# Side-chain preferences of a minibinder against a DUF306 domain-containing protein

A loop tyrosine distinguishes this site on the target, a DUF306 domain-containing protein, because both interface helices of the starting minibinder rest against it. The rest of the site combines nonpolar side chains with histidines, arginines and other polar residues.

Target sequence, possibly one domain of the protein: MIRQLTLYVLISILFAAAGCSSTTFGNHETMEPPDESLINTYWKLVRLDGAPIIAQENFREAHMVLHQDASRLAGATGCNTLMGSYQVENEHIAFNQVAATKRACPVPQMETERTFLAALKQATAWRVEGARLVLSSDNNEPLASFEAVHLY

Starting binder of 93 residues: NPHRRKLREILQLLVQELRRQRQVVRRQHRQRQAGMPPEEARATDQTEKIDAYNLADELQYGKERVGDDKEAQRLVREGEQILAEIRQTIAAG

This is the structural model for those sequences.
Amino acid sequence: MIRQLTLYVLISILFAAAGCSSTTFGNHETMEPPDESLINTYWKLVRLDGAPIIAQENFREAHMVLHQDASRLAGATGCNTLMGSYQVENEHIAFNQVAATKRACPVPQMETERTFLAALKQATAWRVEGARLVLSSDNNEPLASFEAVHLY
Amino acid sequence: NPHRRKLREILQLLVQELRRQRQVVRRQHRQRQAGMPPEEARATDQTEKIDAYNLADELQYGKERVGDDKEAQRLVREGEQILAEIRQTIAAG
């Protein structure tokens, strides 16, 4: 409903009225670290459908890299090798030709793989805050979240 | 250094995956030589080529980040050797 924008503004004003509190942030020298690049970052999968990912011993961790060359999606599902392509425009992202290899894995890894592939296929939006990437659907439901891993 | 430890962990698991893939490729090669149906033979061959490409790409991503870490360098060299064996088996049919 378009009329909901007015309601959101009013709610923000009500919270701001409580903001007569003294915030201690004004004179800090510290700065938040800059956002990680969406492109060419090792994005470790940490949540799917709001549930945390549990790493399994002797399996590659679920992750993705969005390579600049040929807009390639690459990585691992936690079970199989992940592949595909992507398109990014502003806050929008679409993943295309998303696939994984077909090795047999235990049920928990198969569930992670299925849900991860589904999240990529449903994603329409992305947002990076610091080291955290969130992929969301058309209705702003979080589908998956990732943490940037620095390898050196 | 936590970044070096993480990279070594990633590379160790990648090398483990390469060893596992080497066994799969060798087994499927024997199955193709033993009369696997032609449609399945083409599918397994194509899948092996795609898997080798993607594993090679992941190994290269790690290789670019090893710096002077001798253990990470050793893991990359092991991965490259296994990948070469995989490619040789794929080329043999």
């Amino acid at each position: 409903m378009i009329r909901q924008l007015t309601l959101y503004v009013l709610i923000s004003i009500l919270f701001a009225a409580a903001g007569c509190s003294s915030t201690t942030f004004g004179n800090h020298e510290t700065m938040e670290p800059p956002d990680e690049s969406l492109i060419n970052t090792y994005w470790k999968l940490v949540r799917l459908d709001g549930a945390p990912i549990i790493a399994q011993e002797n399996f590659r961790e679920a992750h993705m890299v969005l390579h600049q060359d040929a807009s390639r999606l690459a990585g691992a599902t936690g079970c199989n090798t992940l592949m595909g392509s992507y398109q990014v425009e502003n806050e929008h992202i679409a993943f295309n030709q998303v696939a994984a290899t077909k090795r047999a894995c235990p049920v928990p890894q198969m569930e992670t793989e299925r849900t991860f592939l589904a999240a990529l296929k449903q994603a329409t939006a992305w947002r990076v805050e610091g080291a955290r990437l969130v992929l969301s659907s058309d209705n702003n439901e979080p589908l998956a979240s990732f943490e940037a891993v620095h390898l050196y | 250094n936590p970044h070096r430890r993480k990279l070594r962990e990633i590379l160790q698991l990648l090398v483990q995956e390469l060893r596992r893939q080497r066994q799969v490729v060798r087994r499927q090669h024997r199955q193709r030589q033993a009369g696997m149906p032609p449609e399945e033979a083409r599918a397994t061959d194509q899948t092996e080529k795609i898997d080798a490409y993607n594993l090679a790409d992941e190994l290269q991503y790690g290789k670019e980040r090893v710096g002077d870490d001798k253990e990470a360098q050793r893991l990359v060299r092991e991965g490259e050797q296994i990948l070469a064996e995989i490619r040789q088996t794929i080329a043999a049919g």

All structures and effects on binding described here are computed, and none is measured. Each candidate is made from and compared with the reference, meaning the best design so far, initially the starting binder.

## 1. K6Y

Binder K6, on helix 1, forms a salt bridge with target E61, touches V149 and lies near the like-charged K44. Against the target, the K6Y form is predicted to perform far worse than the reference. No reliable pose emerges, but losing the charge pair is a plausible cause.

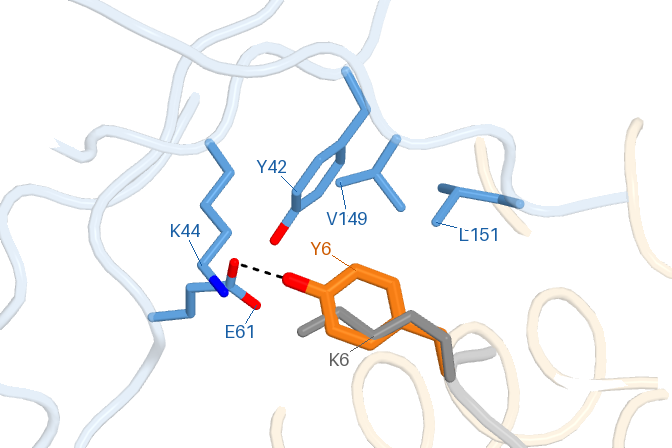
K6Y beside target Y42, K44, E61, V149 and L151, with the old side chain gray, the new one orange and target residues blue. These views use one predicted model apiece and draw its polar contacts as dashes; the discussion ignores those that don't recur across predictions.

## 2. Y53D and E58T

On helix 2, binder Y53 grazes target R72, while binder E58 forms a salt bridge with target R60 and hydrogen bonds to H63 and the G75 backbone. Once Y53D and E58T are introduced, the design becomes a much weaker binder in the prediction. Its placement is uncertain, and the two effects cannot be separated.

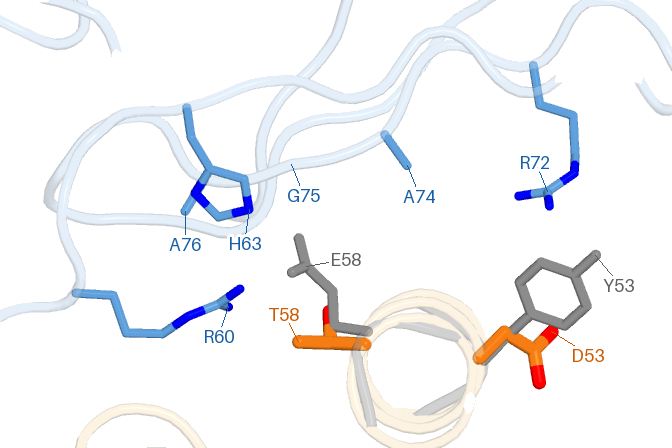
E58T and Y53D laid onto the reference pose, with target R60, H63, R72 and G75.

## 3. K6G

This mutation removes the binder side chain that pairs with target E61 and meets V149. With K6G in the sequence, affinity is expected to be far lower. The complex cannot be modelled with confidence. Glycine presumably forfeits the lysine's contacts and may also loosen the helix.

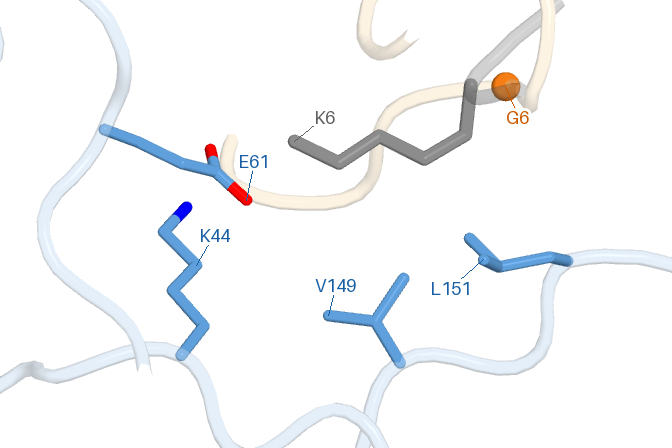
K6G laid onto the reference pose, with target K44, E61, V149 and L151.

## 4. K6T and Q16S

Threonine replaces the same lysine, the partner of target E61, and serine replaces binder Q16, which brushes target N58 from helix 1. This form is predicted to perform worse than the reference. The pose is again unreliable and Q16S may contribute, but every replacement of K6 removes its positive charge, suggesting that the salt bridge matters.

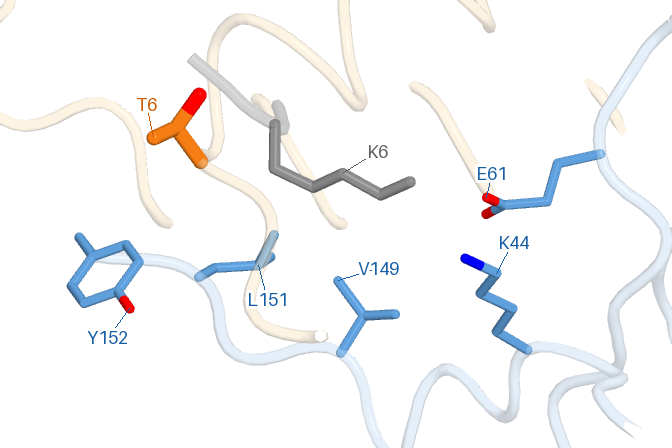
K6T with target K44, E61, V149, L151 and Y152.

## 5. Y53Q

Binder Y53, in marginal contact with target R72, changes alone to glutamine. The design becomes a much tighter predicted binder and is the new reference.

Q53 also only grazes R72. Elsewhere, binder Y61 gains contact with target N40, and binder E58 loses its hydrogen bond to the target G75 backbone. These small shifts do not explain so large a gain.

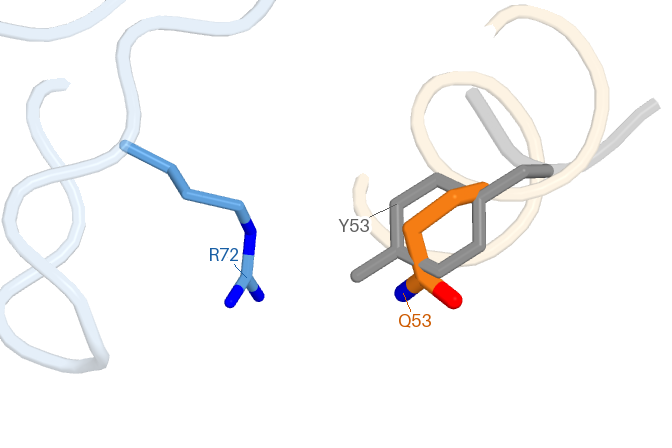
Y53Q with target R72.

## 6. L7N and R20P

On helix 1, binder L7 lies against target L151, and binder R20 touches target R103 despite their like charges. With L7N and R20P in place, computed affinity is far lower. No dependable pose results. Asparagine may spoil a nonpolar contact and proline may distort the helix, and either could be responsible.

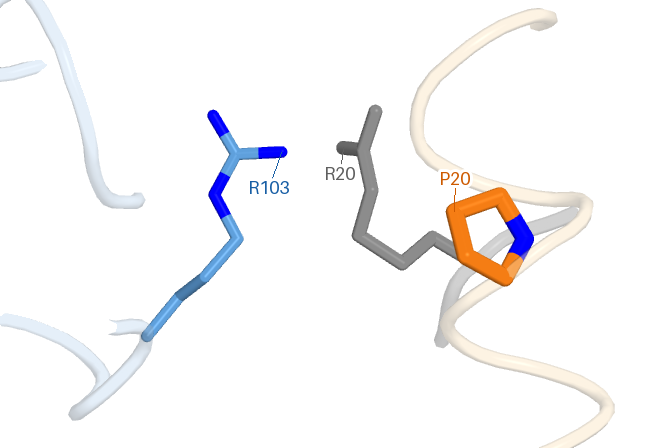
R20P laid onto the reference pose, with target R103.

## 7. Y61F

Binder Y61, on helix 2, sits among target N40, Y42, V65, H67 and L151, and hydrogen bonds to the backbone of N40 and Y42. The Y61F form is predicted to perform better than the reference and replaces it, carrying Y53Q forward.

Without the hydroxyl, the ring loses those hydrogen bonds. It leaves target L151, adds T41 and keeps its other neighbours, while binder Q53 settles against target R72. The pocket may suit a plain ring because a buried hydroxyl must shed water, a cost that hydrogen bonds do not always repay.

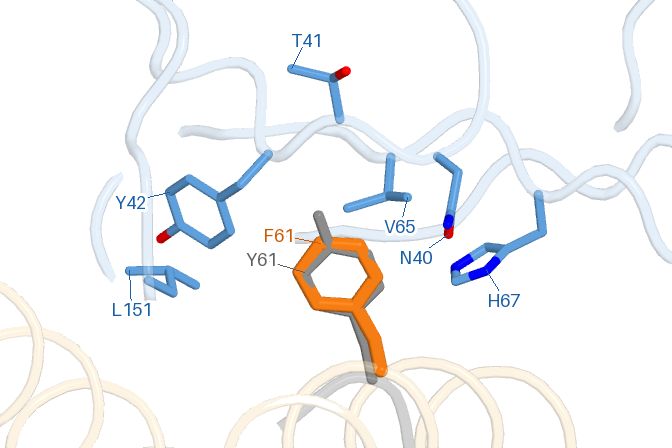
Y61F with target N40, T41, Y42, V65, H67 and L151.

## 8. E58K

This mutation reverses the charge of binder E58, which pairs with target R60, hydrogen bonds to H63 and touches G75. Once E58K is introduced, the design is modelled as a far weaker binder. It adopts a different pose, in which K58 pairs with target E61 and meets Y42 and L151. Repulsion from target R60 probably disfavors the original arrangement.

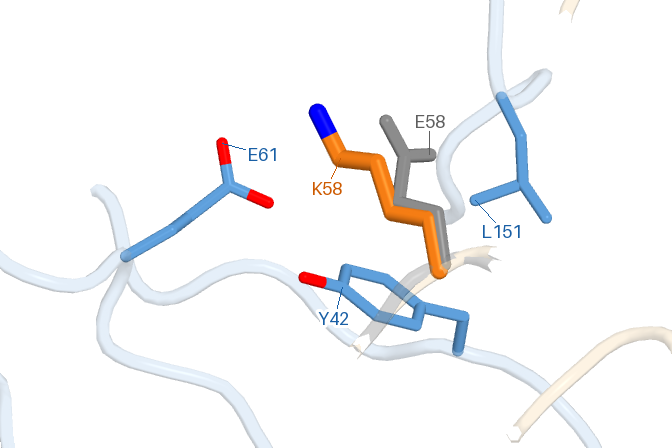
E58K with target Y42, E61 and L151, the reference binder laid onto the new pose.

## 9. L55Q

Binder L55, on helix 2, makes only glancing contact with target R60 and T81. With L55Q in the sequence, predicted affinity is much lower.

Q55 has no persistent target partner, and contacts shift along the helix. Binder I50 gains target M83, binder N54 trades M83 for T81, and binder Q53 and D57 lose their packing against target R72 and H67, respectively. The leucine may therefore help to position helix 2.

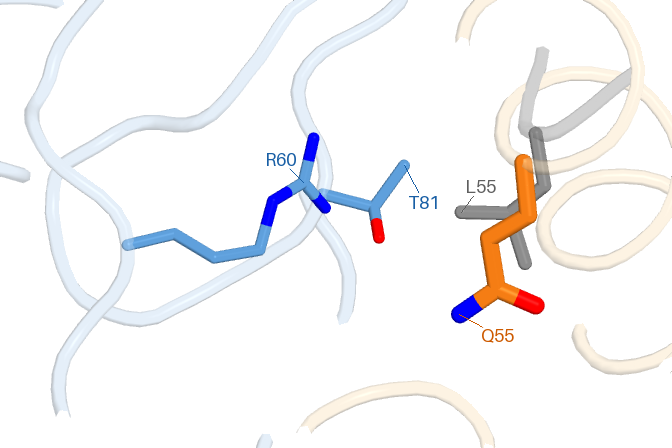
L55Q with target R60 and T81.

## 10. I10L

Binder I10, on helix 1, rests against target Y42 and L151 and here becomes its isomer, leucine. This form is predicted to perform far worse than the reference.

L10 keeps both partners and reaches target E61, and binder E17 gains a salt bridge with target R103. However, binder K6, Q53 and D57 lose close contact with target L151, R72 and H67, respectively. The altered branching seems to change how both helices sit.

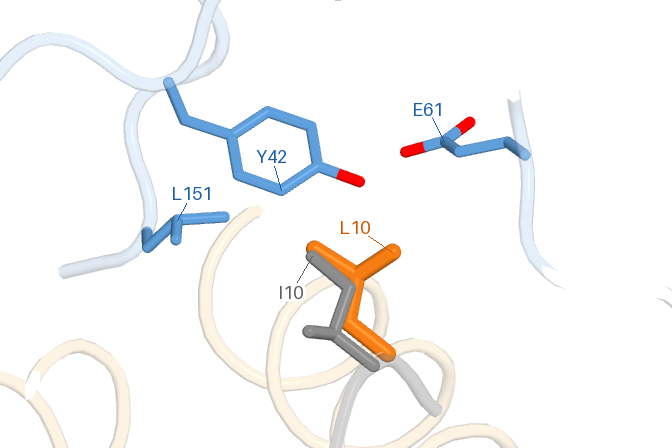
I10L with target Y42, E61 and L151.

## 11. Q53D and F61Y

Binder Q53 lies against target R72, and binder F61 occupies the pocket around target Y42. With Q53D and F61Y together, the design becomes a weaker predicted binder.

D53 holds no lasting contact, although its charge complements R72. Y61 recovers its backbone hydrogen bonds but loses target T41 and H67. Candidate 7 suggests that the restored hydroxyl contributes to the decline, while the aspartate's share is unknown.

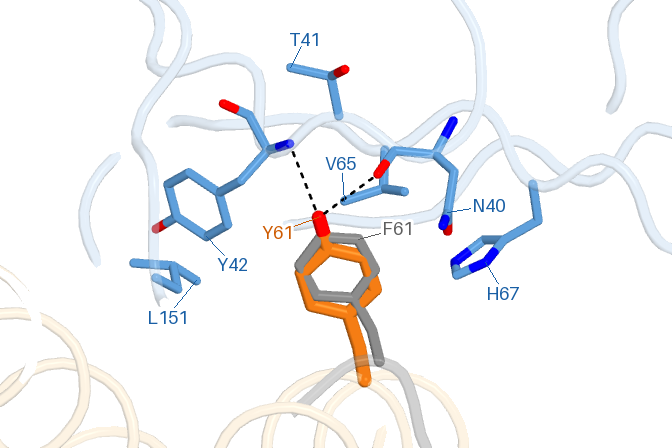
F61Y with target N40, T41, Y42, V65, H67 and L151.

## 12. I10Y and N54F

Aromatic rings replace binder I10, which meets target Y42 and L151, and binder N54, which touches target M83 from helix 2. With both in the sequence, affinity is expected to be far lower.

Y10 keeps the same partners, and F54 spreads over target R72, L73, A74, M83 and G84, but binder H3 loses its hydrogen bond to the target H150 backbone. Either ring may be too bulky for the helices to lie well.

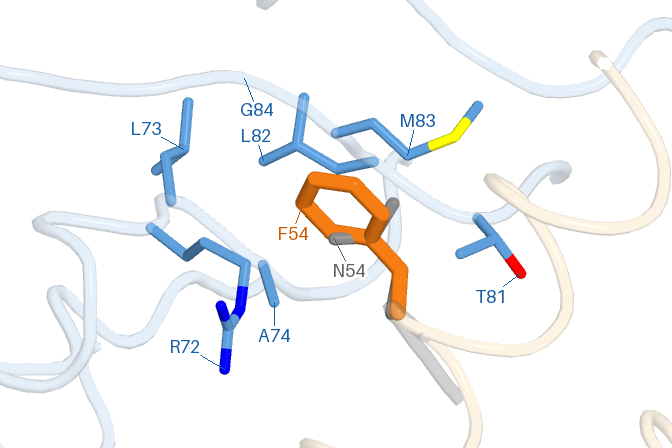
N54F with target R72, L73, A74, M83 and G84.

## 13. Q12R and N54T

Binder Q12, on helix 1, has no regular target partner, whereas binder N54 meets target M83. The Q12R and N54T form is predicted to perform better and becomes the reference.

R12 also makes no consistent contact, while T54 lies against target A74, T81 and M83. A compact side chain with a methyl group plausibly suits this strand surface, although neither mutation is tested alone.

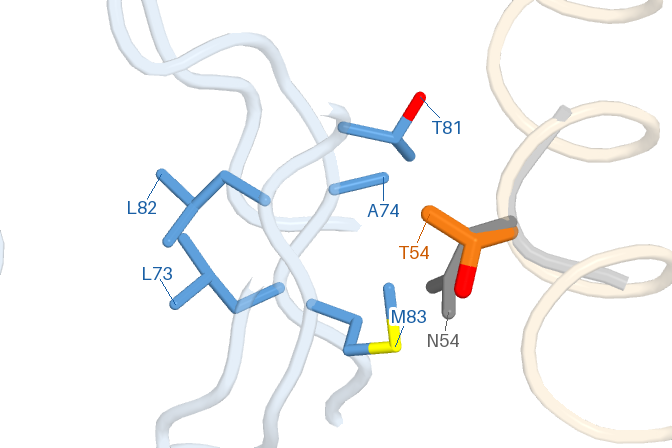
N54T with target L73, A74, T81, L82 and M83.

## 14. Q53K

Lysine replaces binder Q53, the neutral neighbour of target R72. Once Q53K is introduced, modelled binding becomes weaker.

K53 still touches R72, bringing positive charges together. Binder D57 also comes near the like-charged target D69. These repulsions may outweigh a new hydrogen bond from binder R65 to the target N40 backbone.

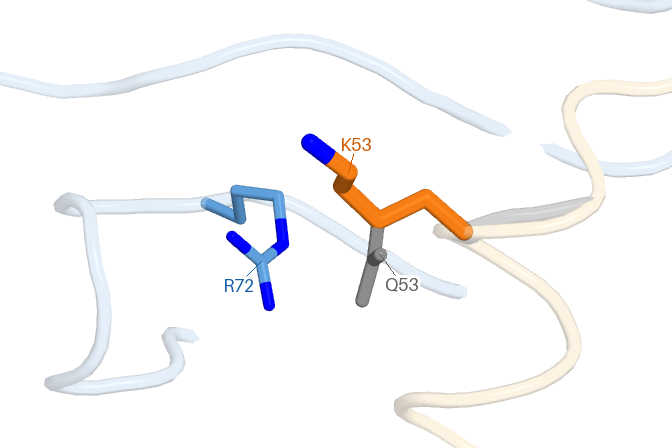
Q53K with target R72.

## 15. E58S

Binder E58 pairs with target R60, hydrogen bonds to H63 and lies over A74 and G75. With E58S in the sequence, predicted affinity is about unchanged, and the reference stands.

S58 only skims target R60, A74 and G75. The glutamate's polar bonds thus appear to add little net benefit, perhaps because they just offset the cost of taking its charge out of water.

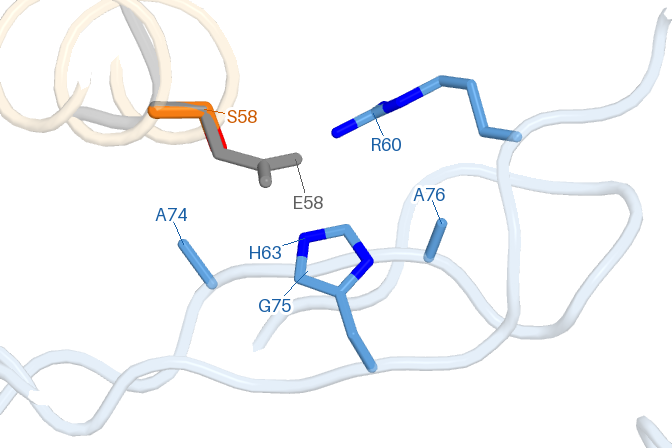
E58S with target R60, H63, A74, G75 and A76.

## The best design and the target's preferences

The best design is candidate 13, which carries Q12R, Y53Q, N54T and Y61F. It is predicted to bind far better than the starting design, and its interface is modelled with confidence.

Final sequence: NPHRRKLREILRLLVQELRRQRQVVRRQHRQRQAGMPPEEARATDQTEKIDAQTLADELQFGKERVGDDKEAQRLVREGEQILAEIRQTIAAG

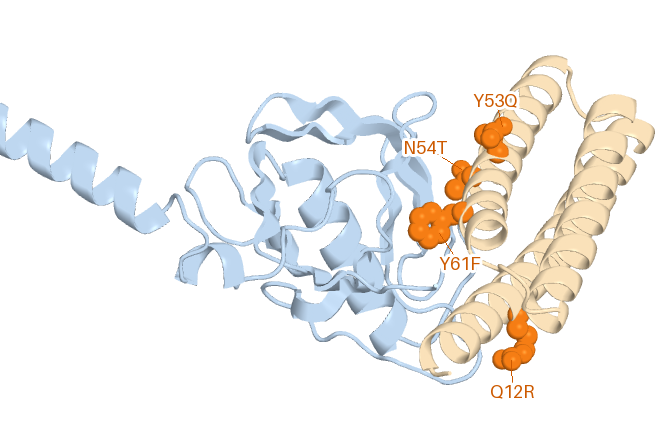
The final complex, with the target pale blue, the binder pale orange and the side chains that differ from the start as orange spheres.

On binder helix 1, the predictions favor lysine at position 6, paired with target E61, and isoleucine at 10 against target Y42 and L151. Binder H3 and L7 also contact the target's terminal loop, although neither is varied alone.

On binder helix 2, they favor phenylalanine over tyrosine at 61, in the pocket of target N40, T41, Y42, V65 and H67, and neutral glutamine at 53 beside target R72, which also pairs with binder D57. Threonine at 54, introduced together with R12, appears to suit the surface around target M83, and leucine at 55 is worth keeping despite its slight contact. Position 58 accepts glutamate or serine.

The predictions disfavor positive charge at binder positions 53 and 58, which face target arginines, as well as loss of the lysine at 6 and altered branching at 10. With less certainty, since the mutations come in pairs, they also argue against aromatic bulk at 10 and 54, a polar residue at 7 and proline within helix 1.